The target is 6-carboxytetrahydropterin synthase QueD from Chromatiaceae.

Target sequence: MTDKLFYFANATFHAARQLPNLPDGHPARRRHGHSFTARLRAQLPADWAQFAGAATGQLSAALTEQVAALNYCDLNEIMPLPNDAALAMWLRERLALPGLVQLGVDSTADQGAVVSERGEIELWRRWRFEAAHRCQTFRLGINADECTVMVLK

Starting minibinder sequence: KKKLKIRARIYPPFRGNGNAGKNGEIWIRIGITEEDEDEDDEIDFPAEVLELLSELFELLVELAESIIKNGDFEEAFKFFIEVVLKLS

Backbone model:
Amino acid sequence: MTDKLFYFANATFHAARQLPNLPDGHPARRRHGHSFTARLRAQLPADWAQFAGAATGQLSAALTEQVAALNYCDLNEIMPLPNDAALAMWLRERLALPGLVQLGVDSTADQGAVVSERGEIELWRRWRFEAAHRCQTFRLGINADECTVMVLK
Amino acid sequence: KKKLKIRARIYPPFRGNGNAGKNGEIWIRIGITEEDEDEDDEIDFPAEVLELLSELFELLVELAESIIKNGDFEEAFKFFIEVVLKLS
């Protein structure tokens, strides 16, 4: 028997940042702004919410409250290097949600970061292209389904 | 010790249509974890690791754009490998 259900929430915030660690000439080294979206997925205990059916609203409110601290801010005044992963980690820590599975921060619709409950980090980026593009040259290490390169330390 | 996982996935346009204006996607993902973890231990990566991860990711973005633009993946892959070895 399980006492947990999977729940989802998201909230947006608008903020500015600089990322001076990036390579010379990268535009994100200069001050820039985004409309960020924070997203989470959680397995909430059955008695977490005040009553049956309240969990999604209460979860959304909890996430919204935490992102409010970032809204209309210069993120460099809040944390040292506010890349998407750092923002996701910051929100995960402040939210301290029981049953959190993962929390993500999207800086645009096409890029972001995700942190798992135990602290694993993933960065992601997406491009869209037209059908006539030269996709057939993508055979070294990248294919139609998946390509993985492992680096061990 | 930490392990770095890199994944790239291409969703090509539907082939049955050829020039029908279907669009494809490229996704690049890079992740970091610890291989020797006990299941309950939280991972607390220092800021320097996040800095390096973000720098490495921007190089992967350059590789992906090179592949799309020129189809010259071999040259871009050699550069990527040299950067990874330097960070090791």

All structures and outcomes described here are computed predictions that have not been checked by experiment.

If Gly18Pro is engineered into this binder, the target is predicted to find it a tighter partner. The binder's loop glycine only grazes target Ala131, and proline makes no lasting contact, so any benefit is probably indirect, perhaps from a stiffer loop. Elsewhere, binder Glu65 gains a hydrogen bond to target Trp127, while binder Arg9 loses its salt bridge to target Glu146. The substitution is kept.

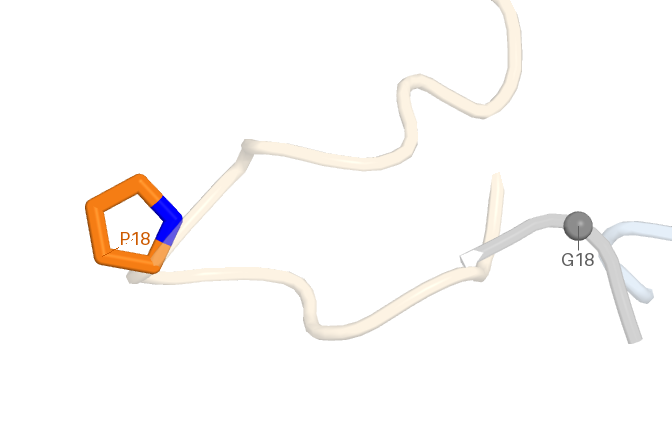
Gly18Pro, with the old binder laid onto the new pose, the old side chain gray and the new one orange; target residues, blue in close-ups, are too distant to appear here. In every panel, a dashed line is a polar contact in that particular model; only those that persist from model to model count as bonds in the text.

The predicted outcome of Gly24Leu + Ile43Ser is a large loss of binding. Binder Gly24, in the second strand, pairs with the backbone of target Phe129. Binder Ile43, in a loop, pairs with target Arg118 and rests against it and Gly119. The new design cannot be placed reliably, so crowding by leucine and lost packing at serine are only possible explanations. Neither is kept.

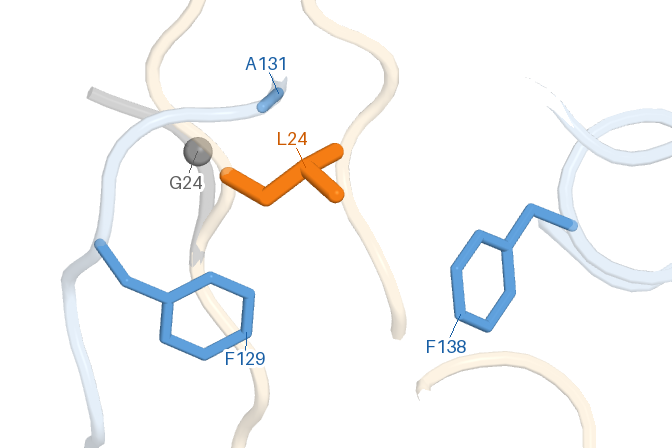
Gly24Leu beside target Phe129, Ala131 and Phe138.

The short version for Lys3Ile + Gly24Phe + Glu51Thr: much worse predicted binding. In the best design so far, binder Lys3 touches target Val149 and binder Glu51 touches target Leu81. Again, no dependable complex emerges, and the design is dropped. Both designs with a bulky residue at binder position 24 fare badly, suggesting little room beside target Phe129, although neither isolates that substitution.

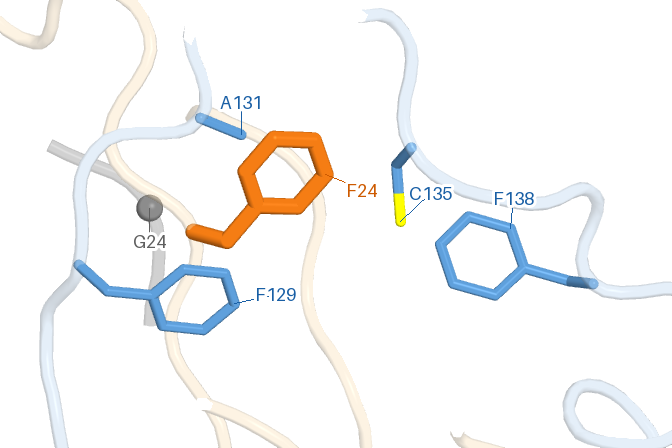
Gly24Phe with target Phe129, Ala131, Cys135 and Phe138.

Carrying Glu58Asn + Phe73Leu, the binder forms a modelled interaction that roughly matches that of the best design so far. In its first helix, Asn58 preserves the hydrogen bond to target His26 and the packing against target Leu22, so a charge seems unnecessary there. In its second helix, Leu73 still meets target Phe129 and also reaches Arg134. The pair is not adopted.

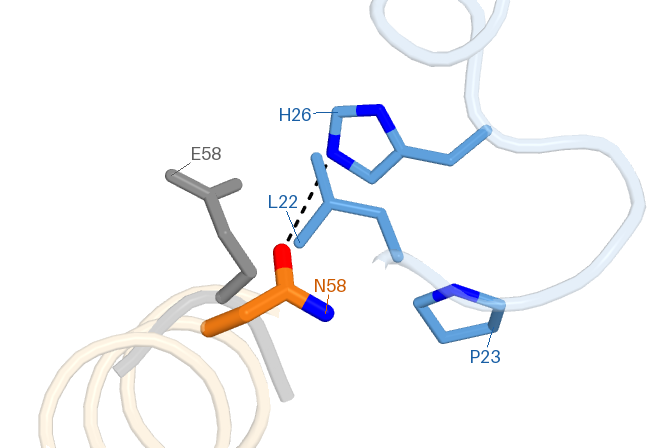
Glu58Asn near target Leu22, Pro23 and His26.

If Leu4Arg + Ile28Met + Glu55Asn is built in, the target is expected to find the binder a far looser partner. Binder Leu4, in the first strand, packs against target Met150, which arginine merely brushes. Binder Met28 retains isoleucine's contacts with target Arg125 and Trp127, and binder position 55 trades packing against target Asn21 for a hydrogen bond to its backbone. Lost hydrophobic contact along the first strand is one plausible cause. All three are discarded.

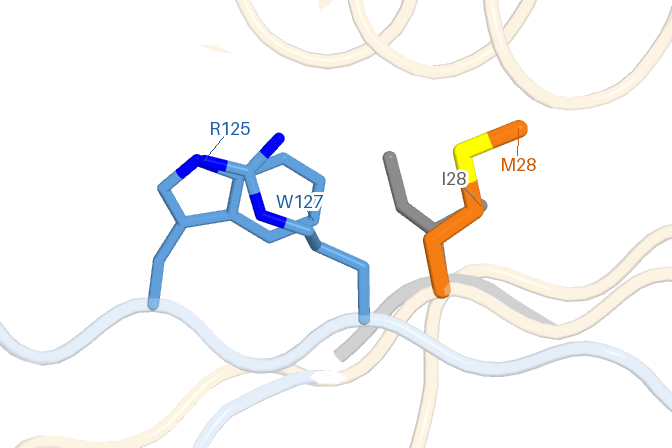
Ile28Met with target Arg125 and Trp127.

The computed outcome of Pro13Gln is no real change in binding. The binder's loop proline lies against target Phe129 and Ala131, whereas glutamine finds no stable partner. New contacts, including binder Lys22 against target Ala131, may compensate. Proline stays.

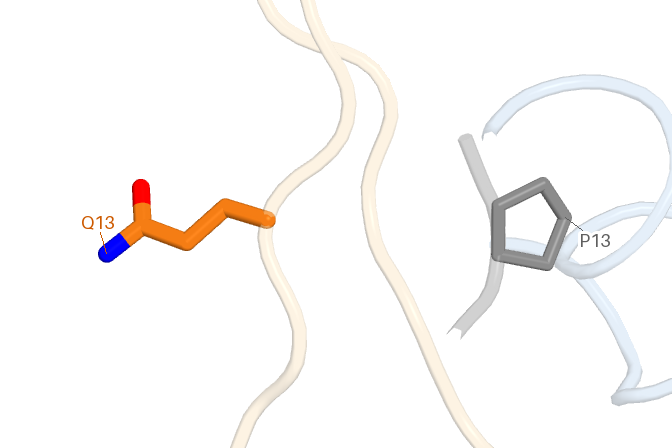
Pro13Gln, with the old binder overlaid on the new pose and no target residue near enough to draw.

The short version for Ile30Phe + Glu62Tyr + Glu74Leu: binding is predicted to be far weaker. Binder Phe30 keeps the backbone pairing and packing with target Leu123, and binder position 62 has little contact before or after. The clearest change is at binder Glu74, whose hydrogen bonds to the backbone of target Gln136 and Thr137 cannot be made by a leucine side chain. That may contribute to the loss, and the set is dropped.

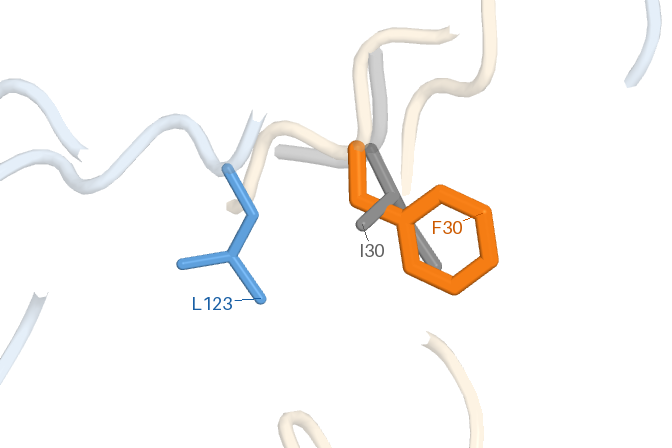
Ile30Phe beside target Leu123.

Carrying Glu65Leu + Ser88Asp, the binder is predicted to hold the target about as well as the best design so far. Binder Leu65 stays against target Trp127 but gives up the hydrogen bond to it and the salt bridge to target Arg125. The binder shifts and its Glu58 takes over that bridge, possibly offsetting the loss. Its terminal position 88 has little or no contact either way. Neither substitution is retained.

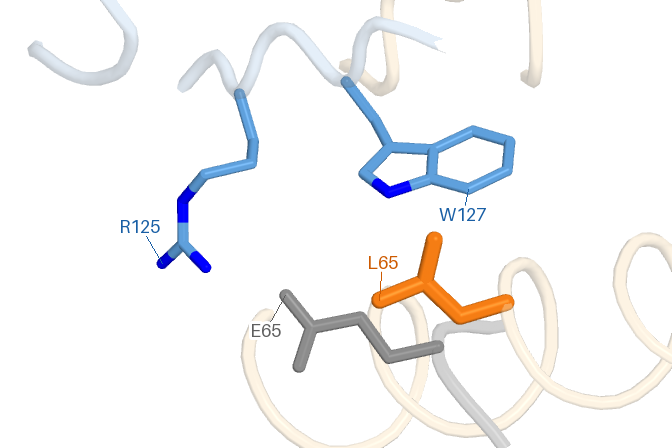
Glu65Leu with target Arg125 and Trp127.

If Lys5Arg + Ser54Glu + Phe73Pro is introduced, the target is predicted to find the binder a tighter partner. In the first helix, binder Glu54 keeps serine's hydrogen bond to target Asn21, and its longer side chain also bonds to target Asn83 and packs against it and Leu22. Binder Arg5 reaches target Thr148, where lysine had no lasting contact, and binder Pro73 still touches target Phe129. A salt bridge also forms between binder Asp72 and target Arg134. Credit cannot be divided among the three, and all are carried forward.

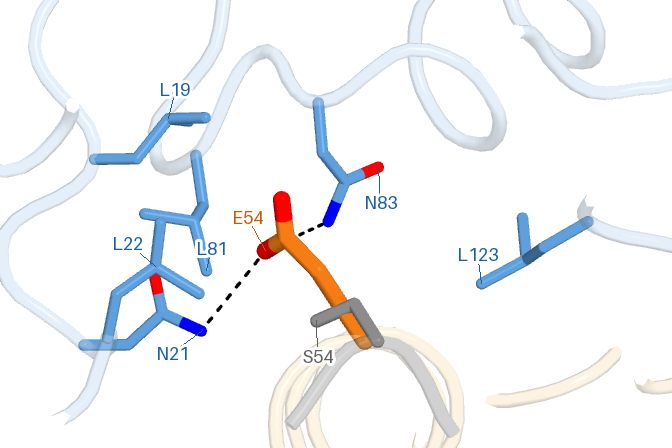
Ser54Glu among target residues including Asn21, Leu22 and Asn83.

The expected outcome of Phe57Ser is a large loss of binding. From the binder's first helix, the phenylalanine ring lies across target Leu123, Trp124 and Arg125. Small, polar serine hardly reaches this surface, and binder Ile30 also loses its packing against target Leu123. Since this substitution comes alone, it points to the ring as a hydrophobic anchor. Phenylalanine stays.

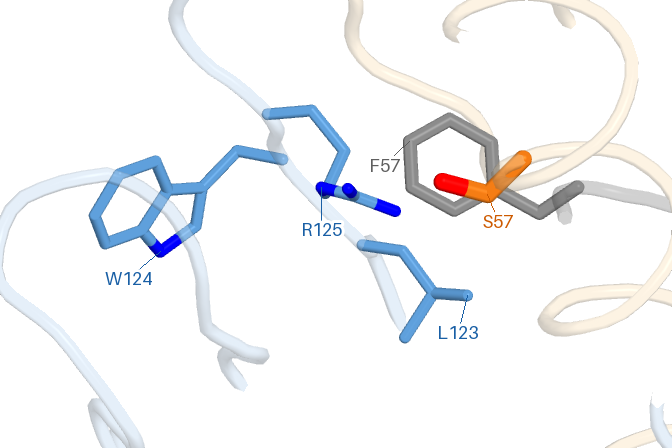
Phe57Ser facing target Leu123, Trp124 and Arg125.

The short version for Ile28Tyr + Glu74Gln + Phe77Lys: much poorer binding is expected. Beforehand, binder Ile28 pairs with target Arg125 and leans on target Trp127, while binder Glu74 touches target Thr137. Binder Phe77 has no persistent target contact. Tyrosine might crowd the interface, or lysine might unsettle the binder's fold, but there is no trustworthy pose to decide this. The design is set aside.

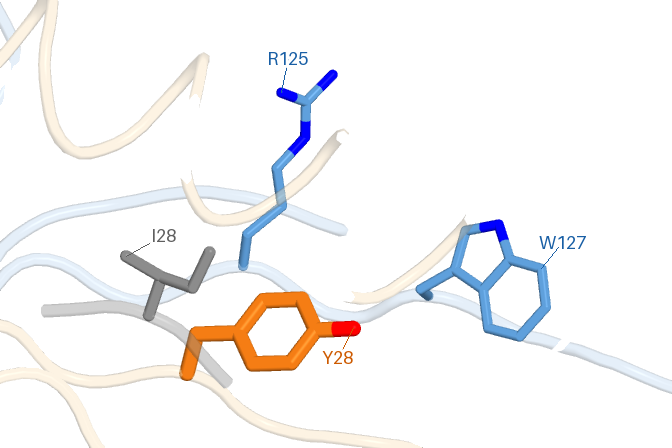
Ile28Tyr next to target Arg125 and Trp127.

Carrying Leu4Pro + Glu51Ala, the binder forms a modelled interaction far weaker than that of the best design so far. Binder Leu4 makes a backbone hydrogen bond with target Val151 that disappears with proline, which lacks an amide hydrogen and suits strands poorly. Binder Ala51 still meets target Asn21 but no longer reaches Leu81. Binder Ile10 also loses contact with target Phe129 and Phe138, hinting at wider disruption of the first strand. Both substitutions are dropped.

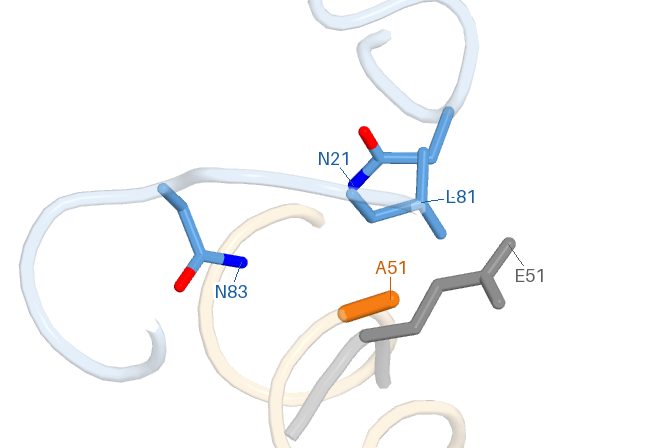
Glu51Ala with target Asn21, Leu81 and Asn83.

If Ala8Val + Gly31Phe is engineered in, the target is expected to find the binder a much looser partner. The backbone hydrogen bond between binder Ala8 and target Cys147 is lost, perhaps because branched valine holds the strands apart. In the second strand, binder Phe31 gains packing against target Glu120 and Glu122, while binder Arg7 moves its salt bridge from the latter to the former. Either substitution could be responsible, and neither is kept.

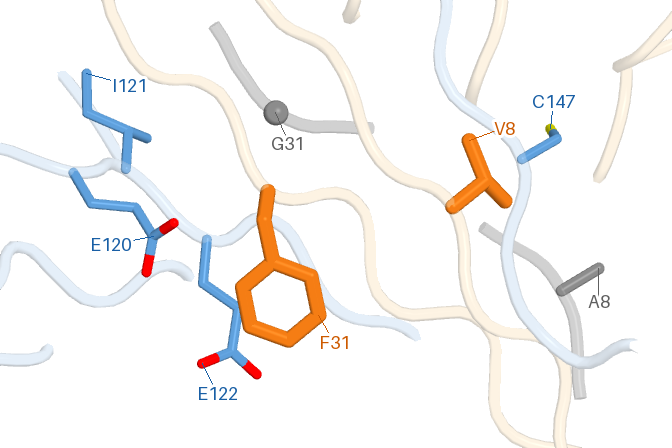
Ala8Val + Gly31Phe, with the old binder laid onto the new pose, near target Glu120, Ile121, Glu122 and Cys147.

The predicted outcome of Glu54Leu + Glu58Asp is a loss of binding. Binder Leu54 contacts target Leu123 but forfeits the hydrogen bonds to target Asn21 and Asn83. Binder Asp58 loses the bond to target His26; length alone seems not to explain this, since the similarly sized asparagine keeps it. This patch appears to reward hydrogen bonding, and both glutamates stay.

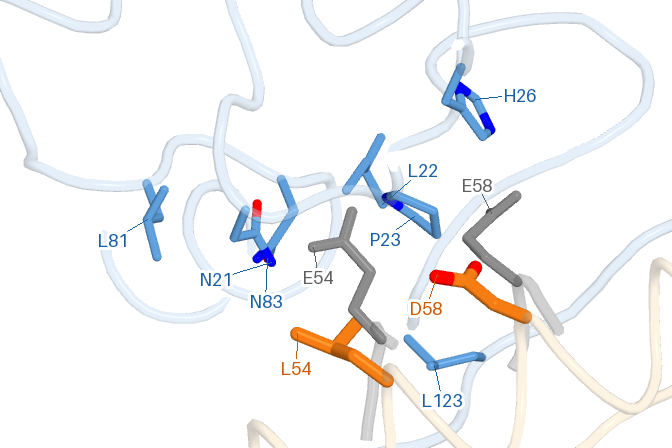
Glu54Leu + Glu58Asp amid target residues including Asn21, His26, Asn83 and Leu123.

The short version for Ala64Leu + Leu85Met: better predicted binding. Both helical positions keep their partners, binder Leu64 against target Trp127 and binder Met85 against target Cys147. The larger leucine and more flexible methionine may fit these surfaces more closely, though the contacts do not establish this. Binder Ile10 also gains a backbone hydrogen bond with target Asp145, while the bridge from binder Asp72 to target Arg134 is lost. Both substitutions are kept.

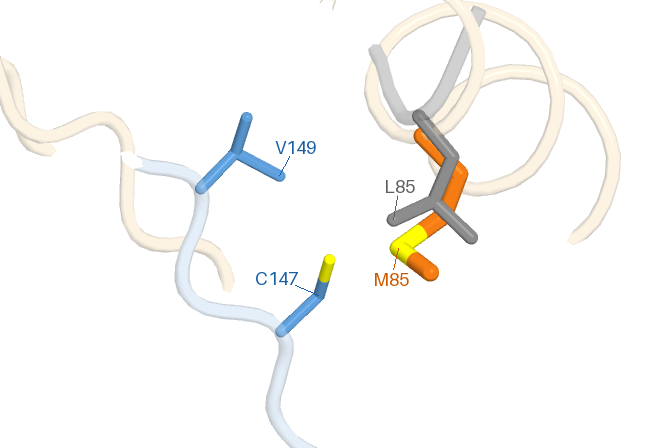
Leu85Met beside target Cys147 and Val149.

The best design overall carries Lys5Arg + Gly18Pro + Ser54Glu + Ala64Leu + Phe73Pro + Leu85Met. It is predicted to bind far better than the starting design, with a confidently modelled interface.

Final sequence: KKKLRIRARIYPPFRGNPNAGKNGEIWIRIGITEEDEDEDDEIDFPAEVLELLEELFELLVELLESIIKNGDPEEAFKFFIEVVMKLS

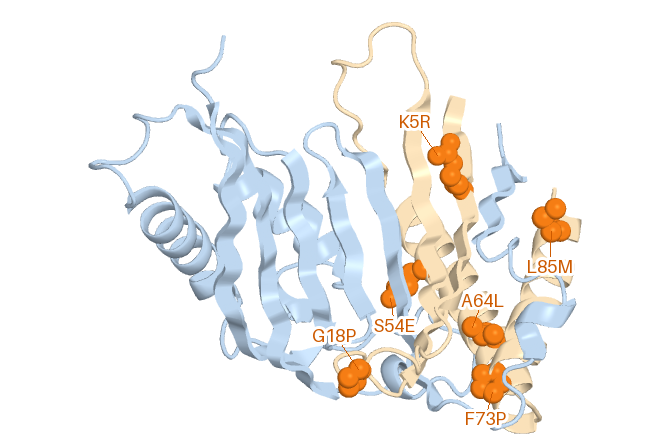
The whole final complex, with the target pale blue, the binder pale orange and side chains that differ from the start as orange spheres.

The predictions favor a binder that pairs backbones with two target strands: binder positions 4 to 10 along target Val151 to Asp145, and binder positions 24 to 32 along target Phe129 to Ile121. Within these, they favor keeping the binder's small Gly24 and Ala8 and its hydrophobic Leu4, Ile28 and Ile30. From the binder's helices, they favor a large hydrophobic side chain at 57 over target Leu123 to Arg125, with nonpolar packing from 64 on target Trp127, 73 on target Phe129 and 85 on target Cys147.

They also favor hydrogen-bonding side chains at binder positions 54, for target Asn21 and Asn83, and 58, for target His26, plus proline at binder loop position 18. The clearest thing to avoid is a small polar residue in place of binder Phe57. On the less direct evidence of combined substitutions, the predictions also discourage bulk at binder positions 8 and 24, proline or arginine at 4, and removing the hydrogen bonds at 54 and 58.